# A two-helix minibinder on an HD-GYP domain-containing protein: mutations at the interface

The target is an HD-GYP domain-containing protein from *Blautia*.

Target sequence: MQEQLWMDLANGNQINRHQVYDSLPARMRMYSERVAYYVQILYHSALDMGIYENDAKLSRERQPYVWESVKLFDIGYAAVPDFLKQKPSLTAEEHRIMERHTTDGFAIVLGNPVEEEFFSLSEKEKLIISMGMDAAIGHHERWDGRGYPNHERGSAAPILGRMCAICNAYDKQTSTRLYPEGMPHEFACCEIVRESGFAYDPELVRAFIEAMPLFKKALCRSRGHELGGES

Starting binder sequence: MSDEEYQRLVKRYVSMADKYNKLARALANALDRVLDSDDDDDSDSDDDERRLAALMKEFRALSAEFARRRLEIQA

Nothing here was measured in a binding experiment: the structures, and the effects of each mutation, are all computed by a structure prediction model.

## L27V/S37A/R60A/A67T

This mutant changed four binder residues. On the first helix, Leu27 packed on the target's Phe106 and Leu110. Ser37, in the loop between the helices, had no steady contact. On the second helix, Arg60 lay against target Gly12 and Asn112, formed a salt bridge with Glu115 and hydrogen-bonded to the backbone of Pro113, while Ala67 packed on Trp6, Leu9 and Ala10.

Predicted binding was unchanged, and the parent sequence was kept. Val27 held Phe106 but lost Leu110, and Ala60 retained only a faint contact with Asn112. Thr67 still reached all three of its target neighbors, probably because threonine is only modestly larger than alanine.

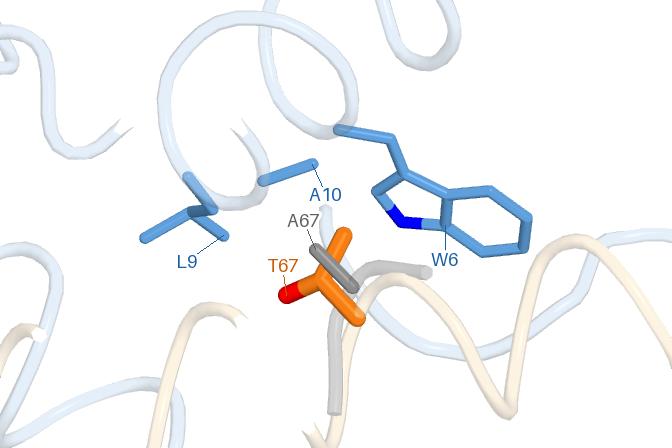
Close-up of A67T with target residues Trp6, Leu9 and Ala10; the old side chain is gray, the new one orange and the target's residues blue. Here and below, any dashes link polar atoms that lie close in one sampled model; the discussion ignores those that don't recur across predictions.

## A24F/R60Q

Ala24, on the binder's first helix, packed on target Phe106. Arg60, on the second, made the contacts with Gly12, Asn112, Pro113 and Glu115 described above. The double mutant gave the first position a large aromatic ring and the second a neutral, polar side chain.

The pair was predicted to be strongly deleterious, so neither mutation was carried forward. Phe24 gained target Thr103 and Ile137 while keeping Phe106, but hydrogen bonds from the binder's Tyr20 to Asp104 and from Asn21 to Thr103 and Asn150 disappeared. Gln60 kept Gly12 and Asn112 without the salt bridge. The bulk of Phe24 may have disturbed its polar neighbors, although the two mutations were not tested apart.

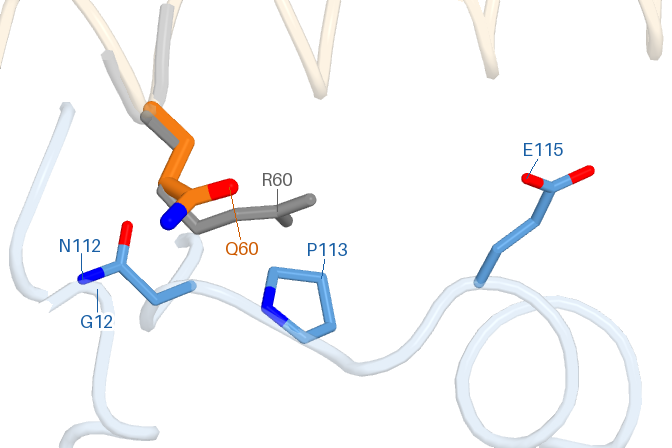
Close-up of R60Q with target residues Gly12, Asn112, Pro113 and Glu115.

## V14E/R25V/L27Q/Q74M

Three of these mutations lay on the first helix. Val14 packed on target Glu93 and Arg96. Arg25 packed on Ile137 and Glu152, with a salt bridge to Glu152 and a hydrogen bond to the backbone of Ala156. Leu27 covered Phe106 and Leu110. Near the end of the second helix, Gln74 packed on Trp6.

Predicted binding was greatly reduced relative to the parent sequence, which was retained. Glu14 paired with target Arg96 but also sat close to the like-charged Glu93. Val25 touched only Asn150, and Gln27 lost Leu110. Met74, by contrast, added Pro81 and Phe83 to its contact with Trp6. Loss of the charge pairing at position 25 is one plausible contributor, but the combination does not isolate it.

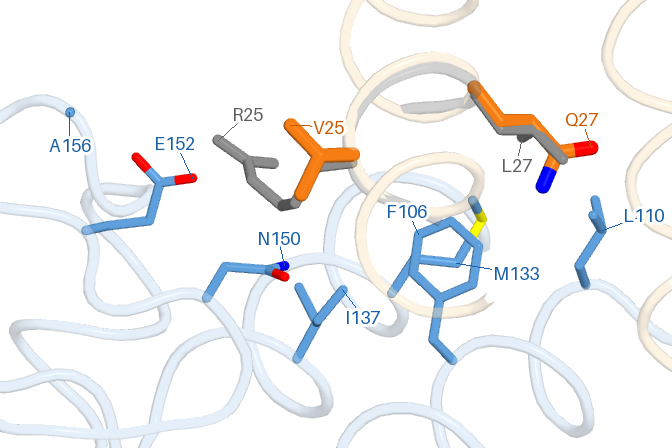
Close-up of R25V and L27Q with target residues Phe106, Leu110, Met133, Ile137, Asn150, Glu152 and Ala156.

## E49Q/A67G

Both residues belonged to the second helix. Glu49, near its start, packed on target Phe119; Ala67, farther along, packed on Trp6, Leu9 and Ala10. One mutation removed a charge and the other removed a methyl group.

This mutant was predicted to be neutral, and the parent sequence stood. Gln49 still packed on Phe119, as might be expected from a side chain of nearly the same size. Gly67 made only slight contact with Leu9 and Ala10 and no longer reached Trp6.

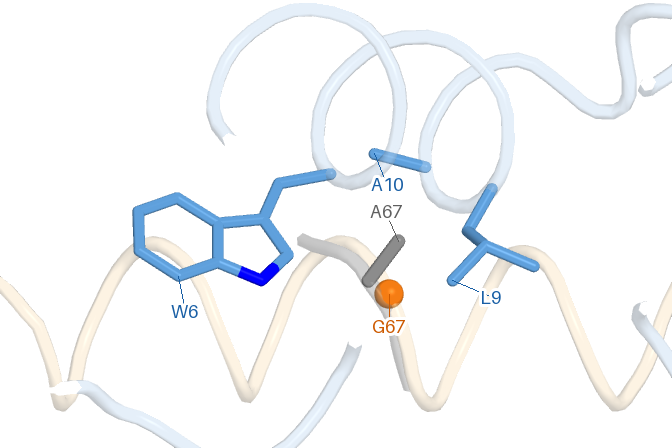
Close-up of A67G with target residues Trp6, Leu9 and Ala10.

## L31E/L52I

Leu31, on the binder's first helix, was surrounded by target Phe118, Ser130 and Met133. Leu52, on the second, packed on Phe119. The first mutation introduced an acidic group; the second only changed the branching of a nonpolar side chain.

Predicted binding fell sharply, and both mutations were dropped. The model did not place this mutant reliably, so its new contacts cannot be read. A negative charge is likely to suit the largely nonpolar surroundings of position 31 poorly, but L52I was present as well and its share is unknown.

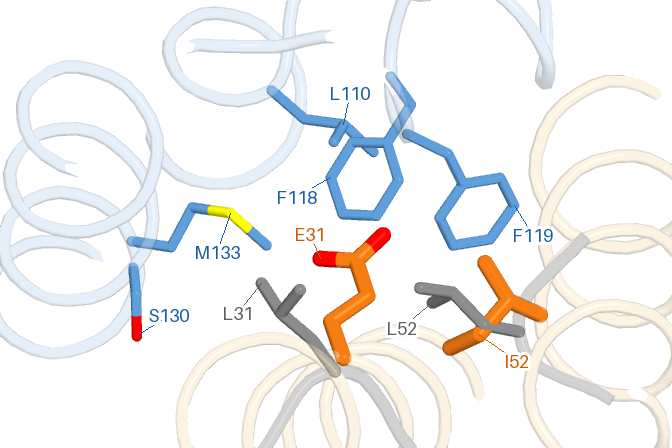
Close-up of L31E and L52I with target residues Leu110, Phe118, Phe119, Ser130 and Met133.

## A24V/S63P/F66M/A67V

Ala24, on the first helix, again began in contact with target Phe106. The other three mutations were on the second helix, where Ser63 grazed Leu9 and Ala107, Phe66 packed on Arg100, and Ala67 packed on Trp6, Leu9 and Ala10.

The mutant was predicted to be strongly deleterious, leaving the parent sequence in place. Val24 gained Thr103 and Ile137, and Val67 exchanged Leu9 for Met7, yet Met66 barely met Arg100 and Pro63 met nothing steadily. The binder's Tyr20 and Asn21 also lost their hydrogen bonds to Asp104 and Thr103, respectively. Proline tends to disrupt helices, so S63P may have contributed, but the four effects cannot be separated.

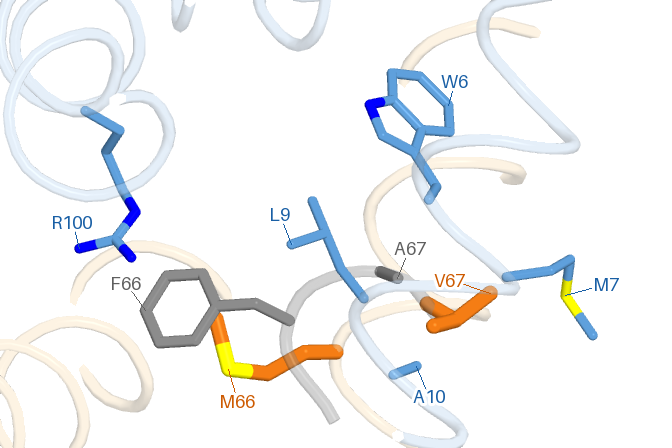
Close-up of A67V and F66M with target residues Trp6, Met7, Leu9, Ala10 and Arg100.

## S15A/M56L/R70L/L71M

Ser15, on the first helix, had no steady contact. On the second helix, Met56 packed on target Pro113, Glu115 and Phe118. Arg70 packed on Trp6 and formed a salt bridge with Asp104, and Leu71 packed on Trp6 and Met7.

Predicted binding was unchanged, so the parent sequence was kept. Leu56 exchanged Pro113 for Leu110, and Met71 preserved both of its predecessor's contacts. Leu70 lost the salt bridge but packed on Trp6 and Pro81; this nonpolar contact may have offset the missing charge pair.

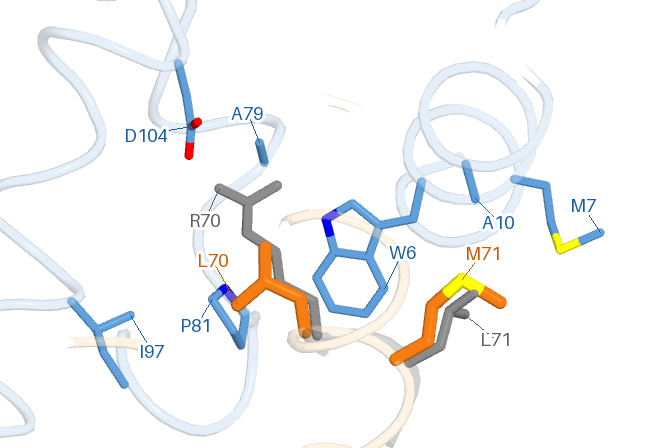
Close-up of R70L and L71M with target residues Trp6, Met7, Ala10, Ala79, Pro81, Ile97 and Asp104.

## N21T/L27M/A53K/R60H

Asn21, on the first helix, was hydrogen-bonded to target Thr103 and to the backbone of Pro149, while its own backbone bonded to Asn150. Leu27, on the same helix, covered Phe106 and Leu110. On the second helix, Ala53 packed on Glu115 and Phe119, and Arg60 made its salt bridge with Glu115.

The mutant was predicted to be strongly deleterious, and none of its mutations was carried forward. Thr21 packed on Pro149 but made none of asparagine's hydrogen bonds. Met27 and Lys53 kept the contacts of the residues they replaced, and His60 bonded to Asn112. The lost polar contacts at position 21 may account for part of the decline.

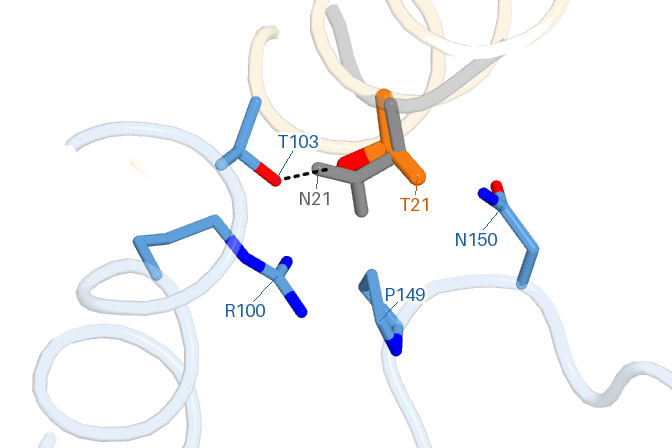
Close-up of N21T with target residues Arg100, Thr103, Pro149 and Asn150.

## A17V/F59E

Ala17, on the first helix, packed on target Arg100. Phe59, on the second, packed on Phe106 and Ala107. The mutant therefore enlarged a small nonpolar residue and replaced an aromatic one with an acid.

Predicted binding was improved. Both mutations were carried forward, and A17V/F59E became the new parent sequence. Val17 still packed on Arg100, while Glu59 only brushed Ala107, Leu110 and Asn112. Arg70 gained Ala79, but the hydrogen bonds from the binder's Tyr20 to Asp104 and from Asn21 to Thr103 were lost. These contacts do not explain the improvement, nor does the pair show which mutation mattered more.

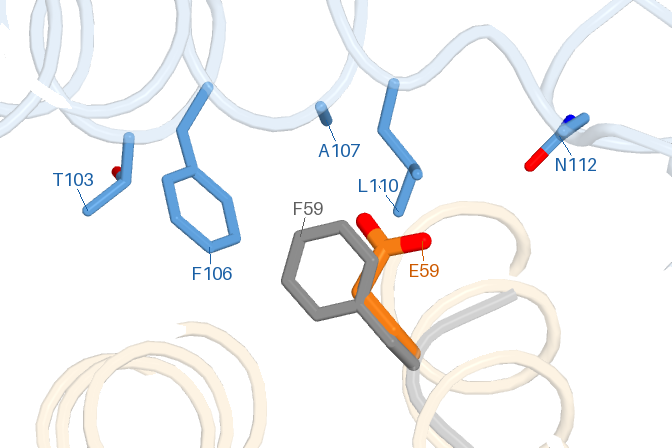
Close-up of F59E with target residues Thr103, Phe106, Ala107, Leu110 and Asn112.

## L52F/R60K

In the new parent sequence, Leu52 packed on target Phe119, and Arg60 packed on Gly12 and Asn112 with a salt bridge to Glu115. Both lay on the second helix. The mutations put an aromatic ring at one position and a different basic side chain at the other.

The pair was predicted to be neutral, and the parent sequence was retained. Phe52 touched both Phe118 and Phe119, a reasonable match between aromatic groups. Lys60 kept Gly12 and Asn112 but not the salt bridge. Elsewhere, the binder's Leu27 lost Leu110 and Met56 lost Phe118.

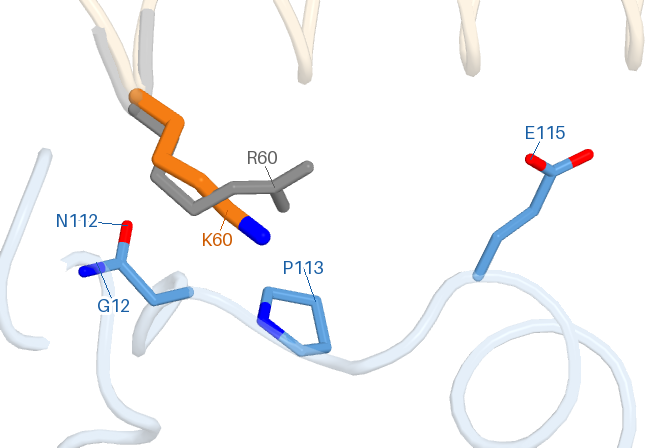
Close-up of R60K with target residues Gly12, Asn112, Pro113 and Glu115.

## V14A/M56R/F66Y/A67M

Val14, on the first helix, packed on target Glu93 and Arg96. On the second helix, Met56 contacted Pro113, Glu115 and Phe118; Phe66 packed on Arg100; and Ala67 packed on Trp6, Leu9 and Ala10.

Predicted binding was greatly reduced, and all four mutations were discarded. No dependable arrangement emerged from the model, so the new contacts remain unknown. Methionine is much larger than alanine and may have been too bulky at position 67, but the other three mutations could equally have contributed.

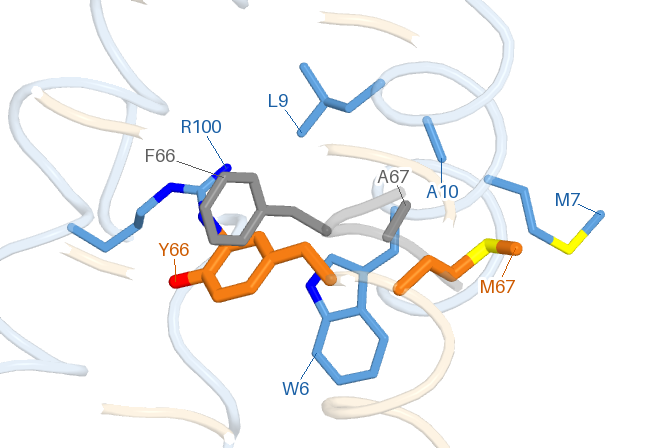
Close-up of A67M and F66Y with target residues Trp6, Met7, Leu9, Ala10 and Arg100.

## E49M/L52Y

Glu49 and Leu52, both early in the second helix, each packed on target Phe119. One mutation exchanged a charged side chain for a nonpolar one; the other introduced an aromatic ring bearing a hydroxyl group.

The double mutant was predicted to be strongly deleterious, so the parent sequence remained. Met49 held Phe119, but Tyr52 lost it and only skimmed Leu110. The binder's Ala53 also lost Phe119, and Met56 lost Phe118. Tyrosine's polar hydroxyl may fit poorly beside these nonpolar target residues, where phenylalanine had been tolerated.

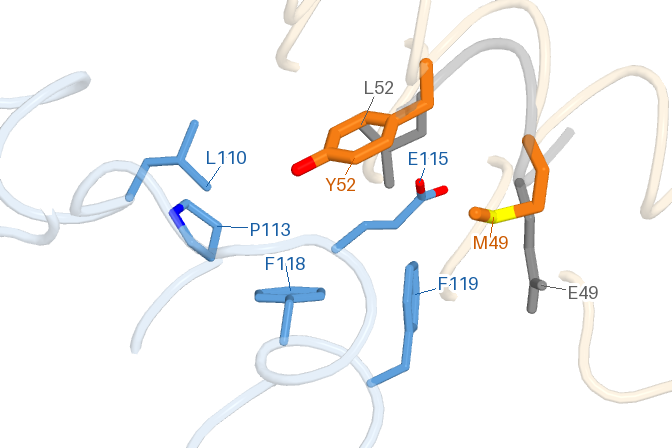
Close-up of L52Y and E49M with target residues Leu110, Pro113, Glu115, Phe118 and Phe119.

## R60A/F66M

On the second helix of the parent sequence, Arg60 packed on target Gly12 and Asn112 and paired with Glu115, while Phe66 packed on Arg100. Here the first side chain was cut back to a methyl group and the second became flexible and unbranched.

Predicted binding was unchanged, and neither mutation was adopted. Ala60 touched Asn112 only lightly, whereas Met66 still packed on Arg100. Met56 lost Pro113 and Glu115. The Arg60 salt bridge therefore appears to add little to predicted binding, unless F66M compensated for its loss.

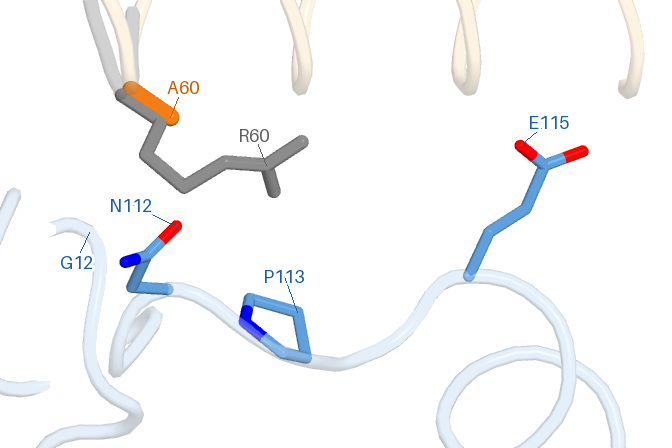
Close-up of R60A with target residues Gly12, Asn112, Pro113 and Glu115.

## K11E/Y20N

Both residues were on the first helix: Lys11 packed on target Glu93, and Tyr20 packed on Thr103. The mutant reversed the charge at position 11 and replaced the aromatic ring at position 20 with a short amide.

It was predicted to be deleterious, and the parent sequence was kept. Glu11 lay close to Glu93, where repulsion between like charges is a likely penalty. Asn20 lost Thr103 but hydrogen-bonded to Arg100, and the binder's Gln7 gained a hydrogen bond to Glu93. The backbone bond from Asn21 to Asn150 was lost.

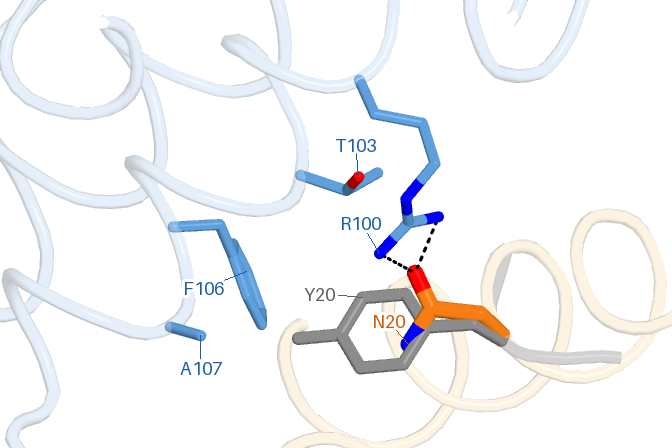
Close-up of Y20N with target residues Arg100, Thr103, Phe106 and Ala107.

## N21F/A28P/R60K/R68N

On the first helix, Asn21 bonded to the backbone of target Pro149 and, through its own backbone, to Asn150; Ala28 packed on Phe106. On the second helix, Arg60 paired with Glu115, and Arg68 hydrogen-bonded to the backbone of Ala10.

Predicted binding dropped heavily, and the parent sequence was retained. Phe21 packed on Asn150 without either hydrogen bond, and Asn68 hardly met Ala10. Pro28 gained Met133 beside Phe106, while Lys60 kept Gly12 and Asn112. Replacing the polar Asn21 with a nonpolar ring probably cost useful hydrogen bonding, though a proline in the helix may also have done harm.

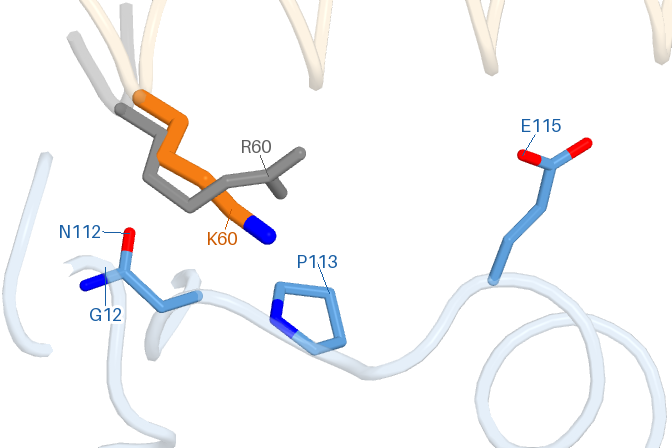
Close-up of R60K with target residues Gly12, Asn112, Pro113 and Glu115.

## Y13D/Y20R/L35D/R70L

Three of these residues were on the first helix: Tyr13 packed on target Ile97 and Arg100 and hydrogen-bonded to Arg100, Tyr20 packed on Thr103, and Leu35 packed on Lys126. On the second helix, Arg70 packed on Trp6 and Ala79, paired with Asp104 and sat near the like-charged Arg100.

The mutant was predicted to be deleterious, and no mutation was carried forward. Arg20 bonded to Thr103 and paired with Asp104, and Leu70 packed on Trp6 and Pro81. However, Asp13 had no steady contact and Asp35 only grazed Ser130. These short acids probably could not replace the lost packing of Tyr13 and Leu35.

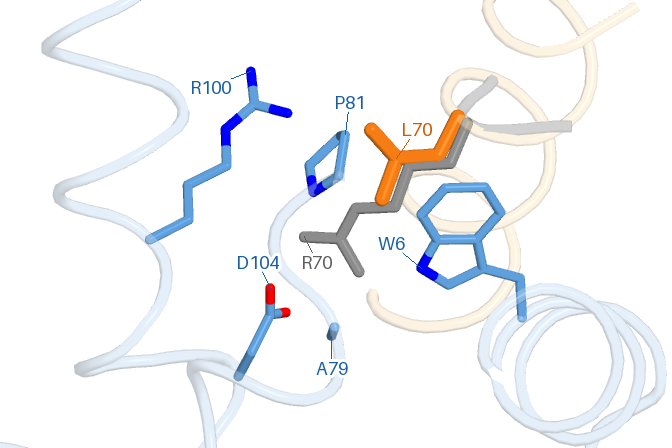
Close-up of R70L with target residues Trp6, Ala79, Pro81, Arg100 and Asp104.

## S15G/V17F/L71I/Q74A

Ser15, on the first helix, had no steady target contact, and nearby Val17 packed on target Arg100. Toward the end of the second helix, Leu71 packed on Trp6 and Met7, and Gln74 packed on Trp6 with a hydrogen bond to Glu3.

Predicted binding was improved, and all four mutations entered the parent sequence. Phe17 spread across Arg96, Ile97 and Arg100, while Gly15 remained without contact. Ile71 kept Trp6 but lost Met7; Ala74 lost the hydrogen bond and gained Phe83. Asn21 also gained a hydrogen bond to Arg100, although Tyr13 lost its contacts there. The broader nonpolar contact of Phe17 is a plausible source of the gain, but it was not tested alone.

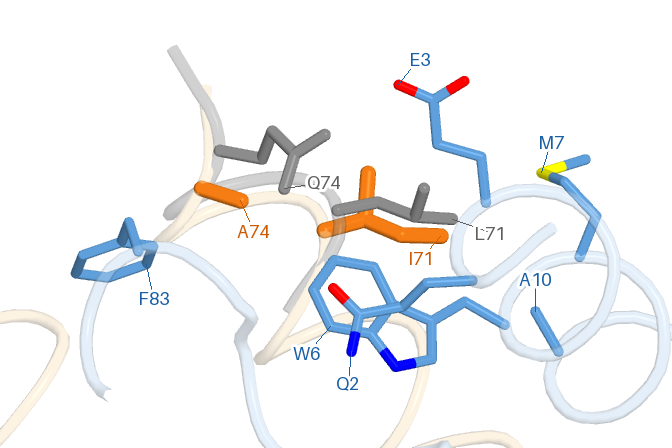
Close-up of Q74A and L71I with target residues Gln2, Glu3, Trp6, Met7, Ala10 and Phe83.

## The final sequence

The last mutant was the best overall. It combined A17F and F59E with S15G, L71I and Q74A, and its predicted binding was much improved over the starting sequence.

Final binder sequence: MSDEEYQRLVKRYVGMFDKYNKLARALANALDRVLDSDDDDDSDSDDDERRLAALMKEERALSAEFARRRIEIAA

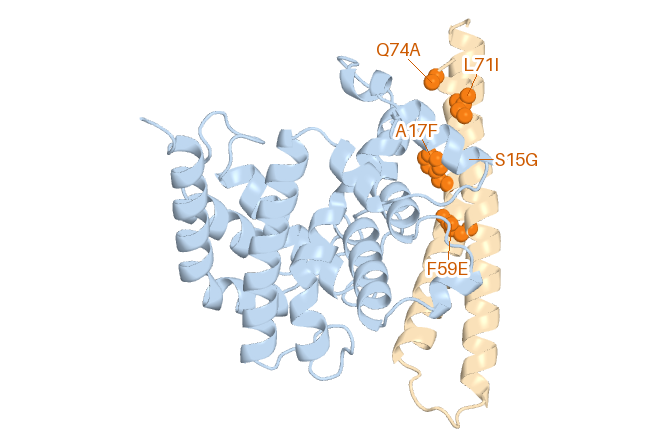
The whole final complex, with the target pale blue, the binder pale orange and the side chains that differ from the start shown as orange spheres.

## What this target wants from a binder

The predictions favor a first helix that combines nonpolar packing with a few well-placed polar contacts. Position 17 suits a nonpolar side chain, and a large aromatic one appears best beside target Ile97 and Arg100, although both gains there came with other mutations. Leucine is the safer choice at position 31, against Phe118 and Met133. Position 24 should probably stay small, since valine and phenylalanine both appeared in strongly deleterious mutants. Asn21 is worth keeping for its hydrogen bonds near Pro149 and Asn150, as is Arg25 for its pairing with Glu152.

On the second helix, position 67 needs a small residue against Trp6, Leu9 and Ala10: glycine and threonine were tolerated, while valine and methionine occurred only in mutants that fared far worse. Position 52 accepts leucine or phenylalanine near Phe119, but tyrosine looks unfavorable. Glu59 belongs to the best sequence, for reasons its contacts do not reveal. Arg60 seems dispensable despite its salt bridge, since alanine there was twice part of a neutral mutant.

The predictions advise against acidic residues near target Glu93, against acids in place of the packing side chains at positions 13, 31 and 35, and against proline within either helix. Most of these cautions rest on combined mutations, so they are best treated as guides to be tested one at a time.